Student: The target is chloramphenicol acetyltransferase from Faecalibacterium prausnitzii. The site mixes strands with loops, and oily side chains with charged ones. How can a binder cover the oily parts while compensating polar groups for the water they lose? The starting point is an 85-residue minibinder.

Target sequence: MGDYCELPQVEIGKFCSIAAHVTLAAGNHPMNYLSTSPYTYSAIRNSFTKKQLYTQEFFYTDEDHKYLCKIGNDVWIGTGATLVCGSKALNIGDGAVIAAGSVVTKDVPPYAVVAGCPAKILRYRFSDETISEMEREKWWDKSEDWIRKSVEKFSDPSGLFAREEG

Starting binder: SFYLRLIIPEGIVIEFNPRRVGMPIRFGDYTISIRRVGDNLHVEIVYRKDGREKVFSESFPLNISPRELERRVNDFVNRVIRELQ

Predicted complex (target, then binder):
Amino acid sequence: MGDYCELPQVEIGKFCSIAAHVTLAAGNHPMNYLSTSPYTYSAIRNSFTKKQLYTQEFFYTDEDHKYLCKIGNDVWIGTGATLVCGSKALNIGDGAVIAAGSVVTKDVPPYAVVAGCPAKILRYRFSDETISEMEREKWWDKSEDWIRKSVEKFSDPSGLFAREEG
Amino acid sequence: SFYLRLIIPEGIVIEFNPRRVGMPIRFGDYTISIRRVGDNLHVEIVYRKDGREKVFSESFPLNISPRELERRVNDFVNRVIRELQ
């Protein structure tokens, strides 16, 4: 018996690192109805109702729903993390870090480091100014030549995209 | 745990277990799926752009070493993507 990484219906950007045992937990049930059992509000096999009694807002209901989770660029997701998708796609911002074993229940802002169950923002990878520069420059969209020439500076990115002051 | 690394152009690294693989993953114009078919690992790449679709697939024996399996799968995926660039 082996372990595996399930990323069903996931769109993923560039330069992402997804560790083993990352799973997507999809689906939702109306919690403000008398019961959360689909037997009582959905026209499913052998249910108590012959018509759908729910609104679509607690399920994926719009556009082509080609993916349940949109993962940006330069995202690192640690071993055993769970990505919980409810009534809409879960968005993981560029540069985000999801600590191992975390249960992500809400969108993660760009460059946020999150951990826990439910996951909370622990910190950001960079200052607000640097994050703004990264979002503007989008280094992952630069040419391969630019990246190859710049890679030695990646371990010390401060000032890499800074504007000249005059 | 037993897992292999799929290393896709654009710096994407995904760890997976070749004996238990998940749903297709979309990356840009590519969708990559890996599934077990008997004693083989079947890898399929679907490229969709401008109303055109191309499908590439290859099967790899699961009874070879994990490192060799990883190398062969990665060689295939990267070869297909390079040829489409």

Tutor: We can follow that change by change. All structures and binding outcomes here are computed from modelled interfaces, not measured. The starting binder has no reliable placement on the target, so its residues have no contacts to describe.

Student: Are I to M at position 12, in the binder's second strand, and N to E at loop position 17 an improvement or a regression?

Tutor: A predicted regression. The binder still has no settled position, so contacts cannot explain it.

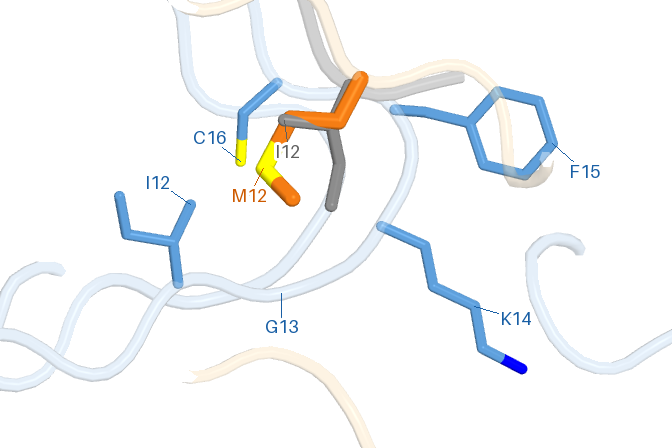
I to M at binder position 12, with the old side chain gray, the new one orange, and target I12 through C16 blue. Only one of the repeated predictions is pictured each time, with dashes for its possible hydrogen bonds; a bond that most other predictions lack is treated as absent in the text.

Student: What is the expected outcome of V to A at position 13, in the second strand?

Tutor: Probably diminished binding. The placement stays uncertain, though alanine's lower preference for strands might contribute.

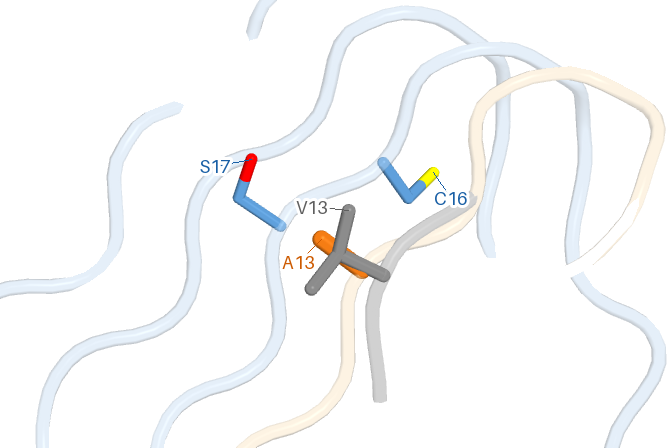
V to A at binder position 13, with target C16 and S17.

Student: Are S to N at position 1 and R to Y at position 20, both in loops, expected to increase affinity?

Tutor: No; it is expected to stay about the same. Neither new residue keeps a consistent hold on the target, and we stay with the starting design.

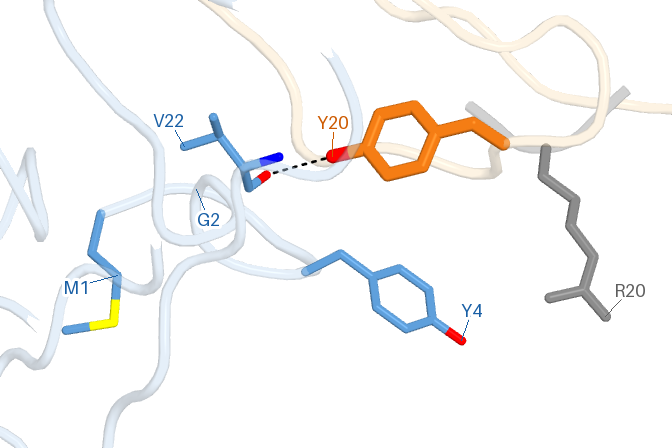
R to Y at binder position 20, with target M1, G2, Y4 and V22.

Student: Is N to R at loop position 17 an improvement or a regression?

Tutor: A regression in predicted binding, with no trustworthy arrangement of the complex to show why.

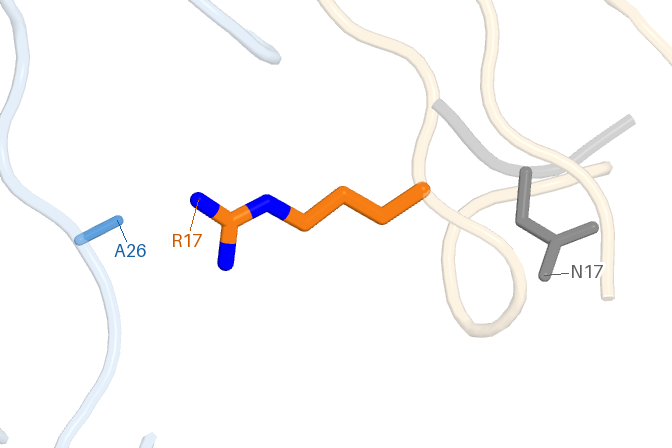
N to R at binder position 17, with target A26 and the old binder overlaid on the new pose.

Student: What should we expect from E to D at loop position 10 with E to K at position 15, in the second strand?

Tutor: Weaker binding is predicted. One change shortens an acid and the other reverses a charge, but the placement remains unresolved and neither can be singled out.

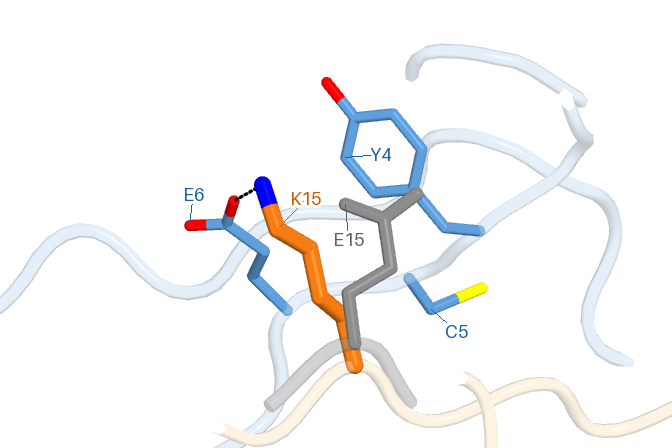
E to K at binder position 15, with target Y4, C5 and E6 and the old binder overlaid on the new pose.

Student: Is I to V at position 25, in the third strand, expected to raise affinity?

Tutor: No; a decrease is expected. Valine offers less oily surface, but without a dependable placement that is only a possible reason.

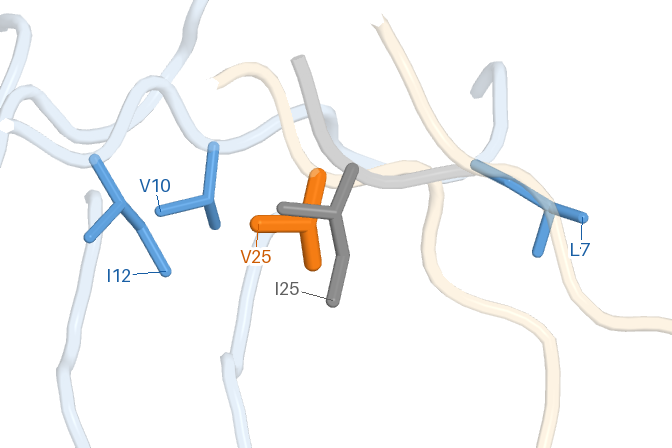
I to V at binder position 25, with target L7, V10 and I12.

Student: Is G to R at position 22, also in the third strand, an improvement or a regression?

Tutor: A predicted improvement, and this becomes the best design so far. Binder R22 only grazes target C5, which explains little. Replacing flexible glycine may steady the strand.

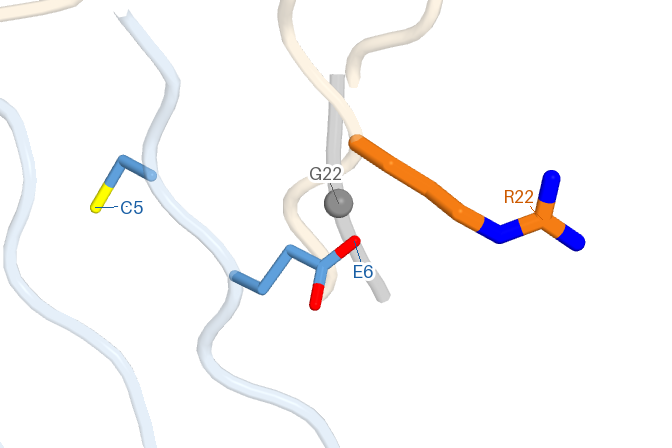
G to R at binder position 22, with target C5 and E6.

Student: With R22 kept, binder P24 in that strand lightly brushes target P8 and Q9. What is the expected outcome of P to N at position 24?

Tutor: A large gain in predicted binding, so N24 is carried forward. Its backbone hydrogen-bonds with the backbone of target L7, Q9 and V10, and it rests against P8. Binder R22 gains a backbone bond with target L7 and binder M23 settles against that leucine, while binder I12 loses contact with target K14. Proline lacks an amide hydrogen and restricts backbone shape, so removing it probably lets the strand pair with the target.

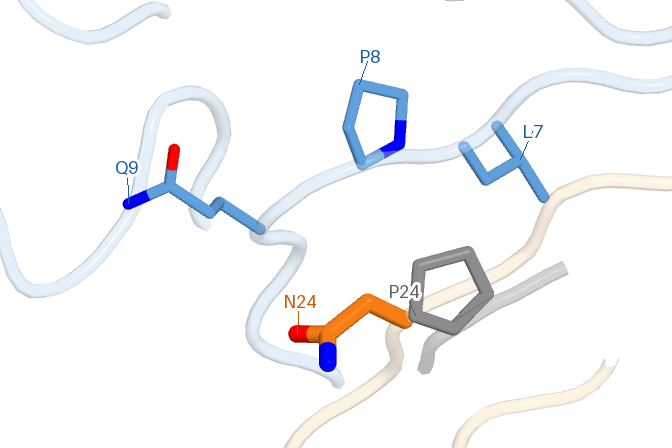
P to N at binder position 24, with target L7, P8 and Q9.

Student: Binder M23 now lies against target L7. Is M to L at position 23 expected to increase affinity?

Tutor: No; a decrease is expected, and methionine stays. Leucine touches both target C5 and L7, so the contacts do not account for the loss.

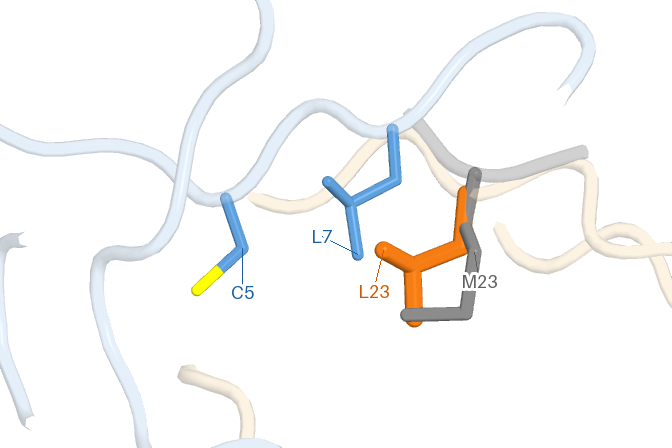
M to L at binder position 23, with target C5 and L7.

Student: Binder E10 leans on target K14, forms a salt bridge with it, and shares a backbone hydrogen bond with target F15. Is E to I at position 10 an improvement or a regression?

Tutor: Neither; it is predicted to perform on par, so E10 stays. Isoleucine keeps the packing and backbone bond without the salt bridge. Binder G11 and E15 gain hydrogen bonds to the backbone of target C16 and A20, respectively, while binder I25 loses target L7. The charge pair may be dispensable, or these shifts may offset its loss.

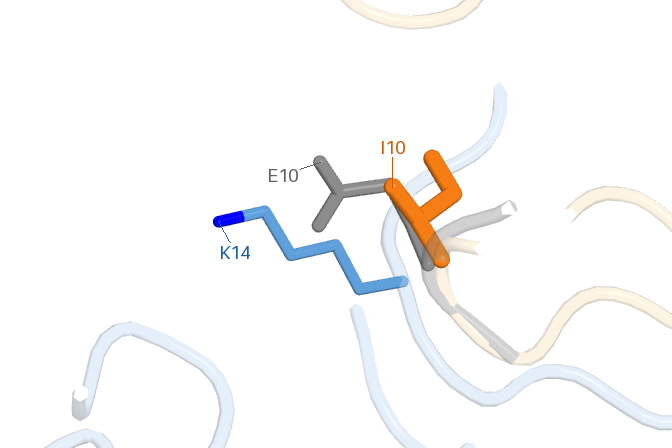
E to I at binder position 10, with target K14.

Student: Binder N24 pairs with the backbone of target L7, Q9 and V10. What is expected from N to K at position 24?

Tutor: Probably diminished binding, by the prediction. Lysine keeps the bonds to target L7 and V10 and sits against P8 and Q9, but the Q9 bond disappears, as does binder M23's contact with target L7. Asparagine may support a better local geometry, so removing proline seems to be only part of the story.

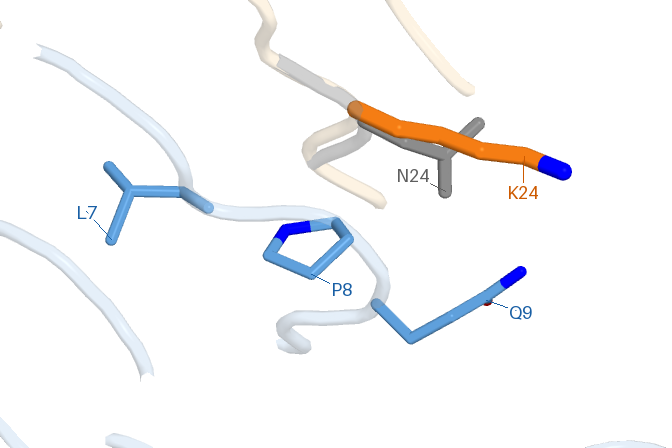
N to K at binder position 24, with target L7, P8 and Q9.

Student: Binder E15 makes a backbone bond with target I18 and rests on A19 and A20. Is E to D at position 15 expected to raise affinity?

Tutor: No; no difference is expected, and E15 remains. Aspartate makes the same contacts, plausibly because backbone pairing does not depend on the acid's length.

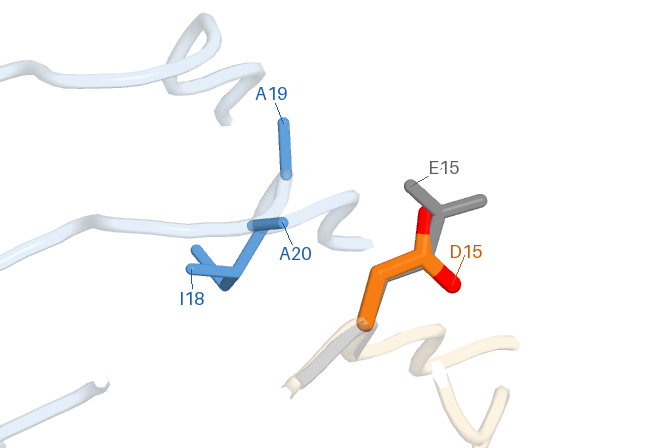
E to D at binder position 15, with target I18, A19 and A20.

Student: Binder I7, in the first strand, has no lasting target contact, and F27, in the third, just skims target I12. Are I to E at position 7 and F to R at position 27 an improvement or a regression?

Tutor: A predicted improvement, and both enter the best design so far. Binder E7 has no lasting contact either. R27 hydrogen-bonds to the backbone of target I12 and lies along I12, G13 and K14, despite sharing that lysine's positive charge. Arginine's long stem and hydrogen-bonding tip seem suited to this exposed backbone, but the changes come together, so neither earns sole credit.

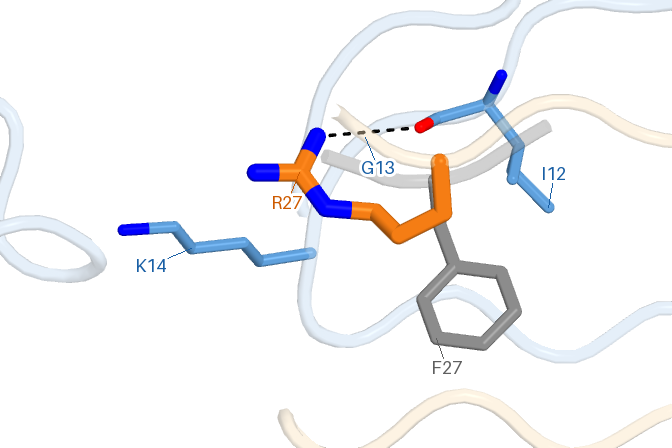
F to R at binder position 27, with target I12, G13 and K14.

Student: Binder R22 now pairs with the backbone of target E6 and L7, which binder M23 only brushes. What is expected from R to H at position 22 with M to Y at position 23?

Tutor: Predicted binding is probably unchanged, so neither is kept. Histidine lies against target Y4 and C5 and hydrogen-bonds with Y4 and E6, while tyrosine covers E6 and L7. Binder E15 gains a backbone bond to target A20, but position 22 loses its bond to target L7 and binder R20 leaves target Y4. The gains and losses may cancel.

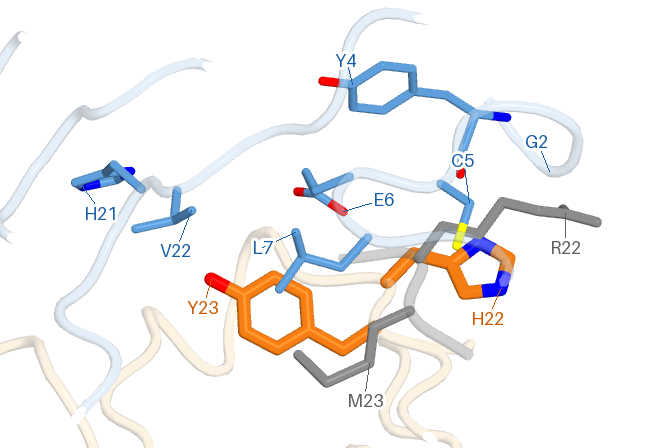
R to H at binder position 22 and M to Y at position 23, with target residues including Y4 through L7.

Student: Binder R20 rests on target Y4, and R22 has those same backbone bonds. Are R to K at position 20 and R to H at position 22 expected to increase affinity?

Tutor: No; similar affinity is expected, and both arginines stay. Lysine contacts target D3 and Y4 and pairs with the backbone of C5, while histidine pairs with C5 and L7. This stretch apparently accepts different side chains while backbone pairing persists.

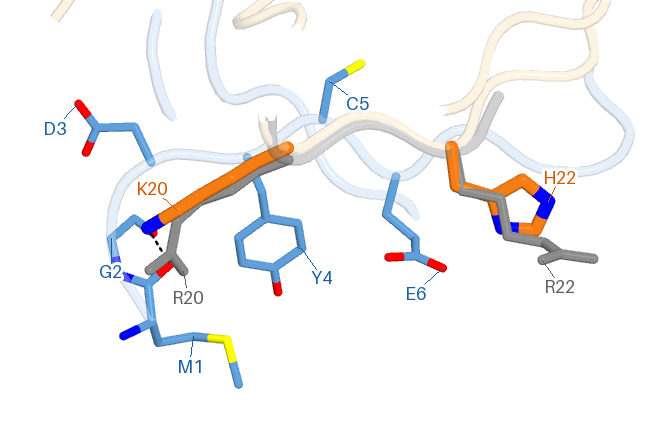
R to K at binder position 20 and R to H at position 22, with target M1 through E6.

Student: In this background, where binder M23 only grazes target E6 and L7, is M to L at position 23 an improvement or a regression?

Tutor: Neither; it is predicted to be on par, and M23 stays. Leucine sits against target L7 without evident benefit. The same change is unfavorable in the earlier background, so its effect may depend on the surrounding design.

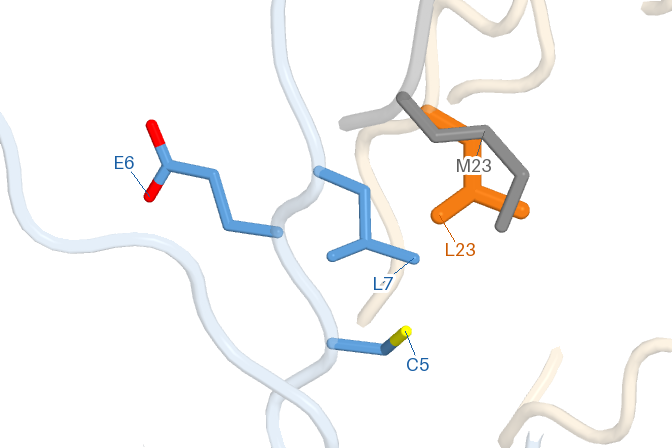
M to L at binder position 23, with target C5, E6 and L7.

Student: In the second strand, binder G11 hardly reaches target F15 and C16, and binder I14 meets target I18. What is expected from G to M at position 11 with I to F at position 14?

Tutor: Diminished binding is expected. Methionine lies on target F15 and pairs with the C16 backbone, and phenylalanine reaches target I12 and I18. Binder R20, M23 and I25 also gain contacts with target D3, C5 and V10, respectively. Added contacts do not explain a loss; the bulk might strain the fit, through either change.

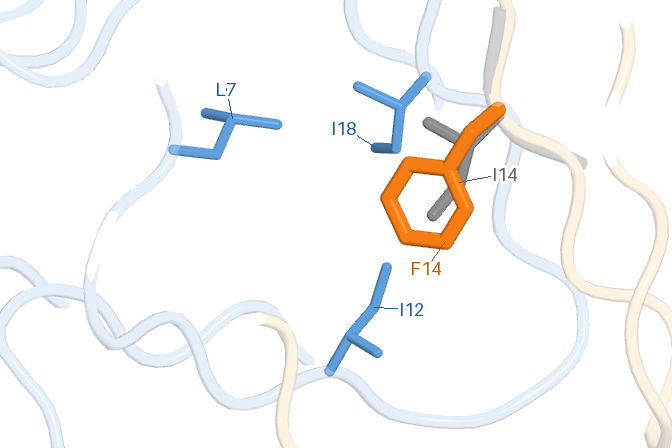
I to F at binder position 14, with target L7, I12 and I18.

Student: Binder N63 sits in a loop with no persistent target contact. Is N to S at position 63 expected to raise affinity?

Tutor: No; no difference is expected, so N63 stays. Serine also lies away from the target, which probably explains it. Binder R20 loses its contact with target Y4 at no apparent cost.

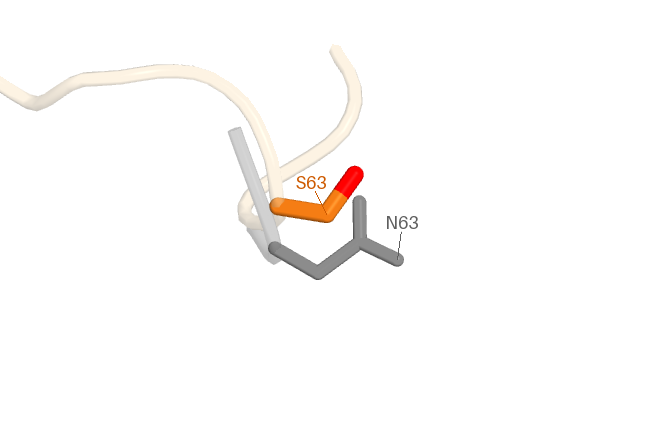
N to S at binder position 63, with no target residue near enough to draw.

Student: Which design is best overall?

Tutor: The one carrying I to E at position 7, G to R at position 22, P to N at position 24 and F to R at position 27. Its predicted binding is far better than the start's, with moderate confidence in the modelled interface.

Final binder: SFYLRLEIPEGIVIEFNPRRVRMNIRRGDYTISIRRVGDNLHVEIVYRKDGREKVFSESFPLNISPRELERRVNDFVNRVIRELQ

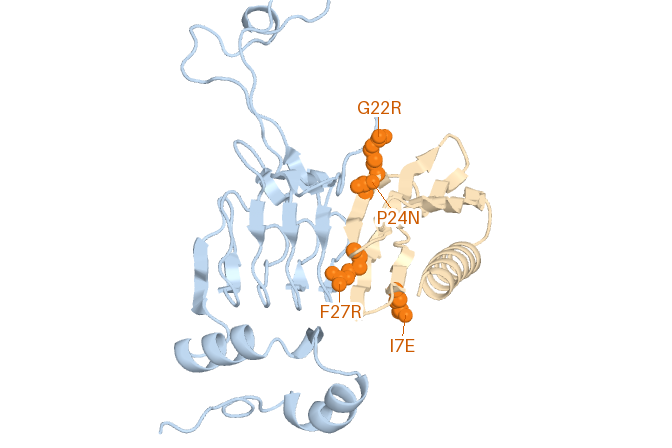
The whole final complex, with the target pale blue, the binder pale orange and side chains that differ from the start as orange spheres.

Student: What does this target want from a binder?

Tutor: The predictions favor strands that pair with its backbone. In the binder's third strand, R22, N24 and R26 bond along target E6, L7, Q9, V10 and I12, with R26 also reaching target E11 and H65. On the other side, binder E10, V13 and E15 pair with target F15, C16 and I18. Binder isoleucines 12, 14 and 25 supply oily packing against target L7, I12 and I18, and binder Y3 meets target A20 and H21.

Asparagine is favored at binder position 24 over proline or lysine. Position 22 does better with arginine than glycine, and histidine appears tolerated. A long hydrogen-bond donor looks suitable at 27, although that evidence is shared with E7. Position 10 accepts glutamate or isoleucine, position 15 takes either acid, and leucine offers no advantage over methionine at 23.

The predictions argue against proline or glycine where the third strand pairs with the target, and against enlarging positions 11 and 14 together. They favor preserving backbone pairing over simply adding contacts.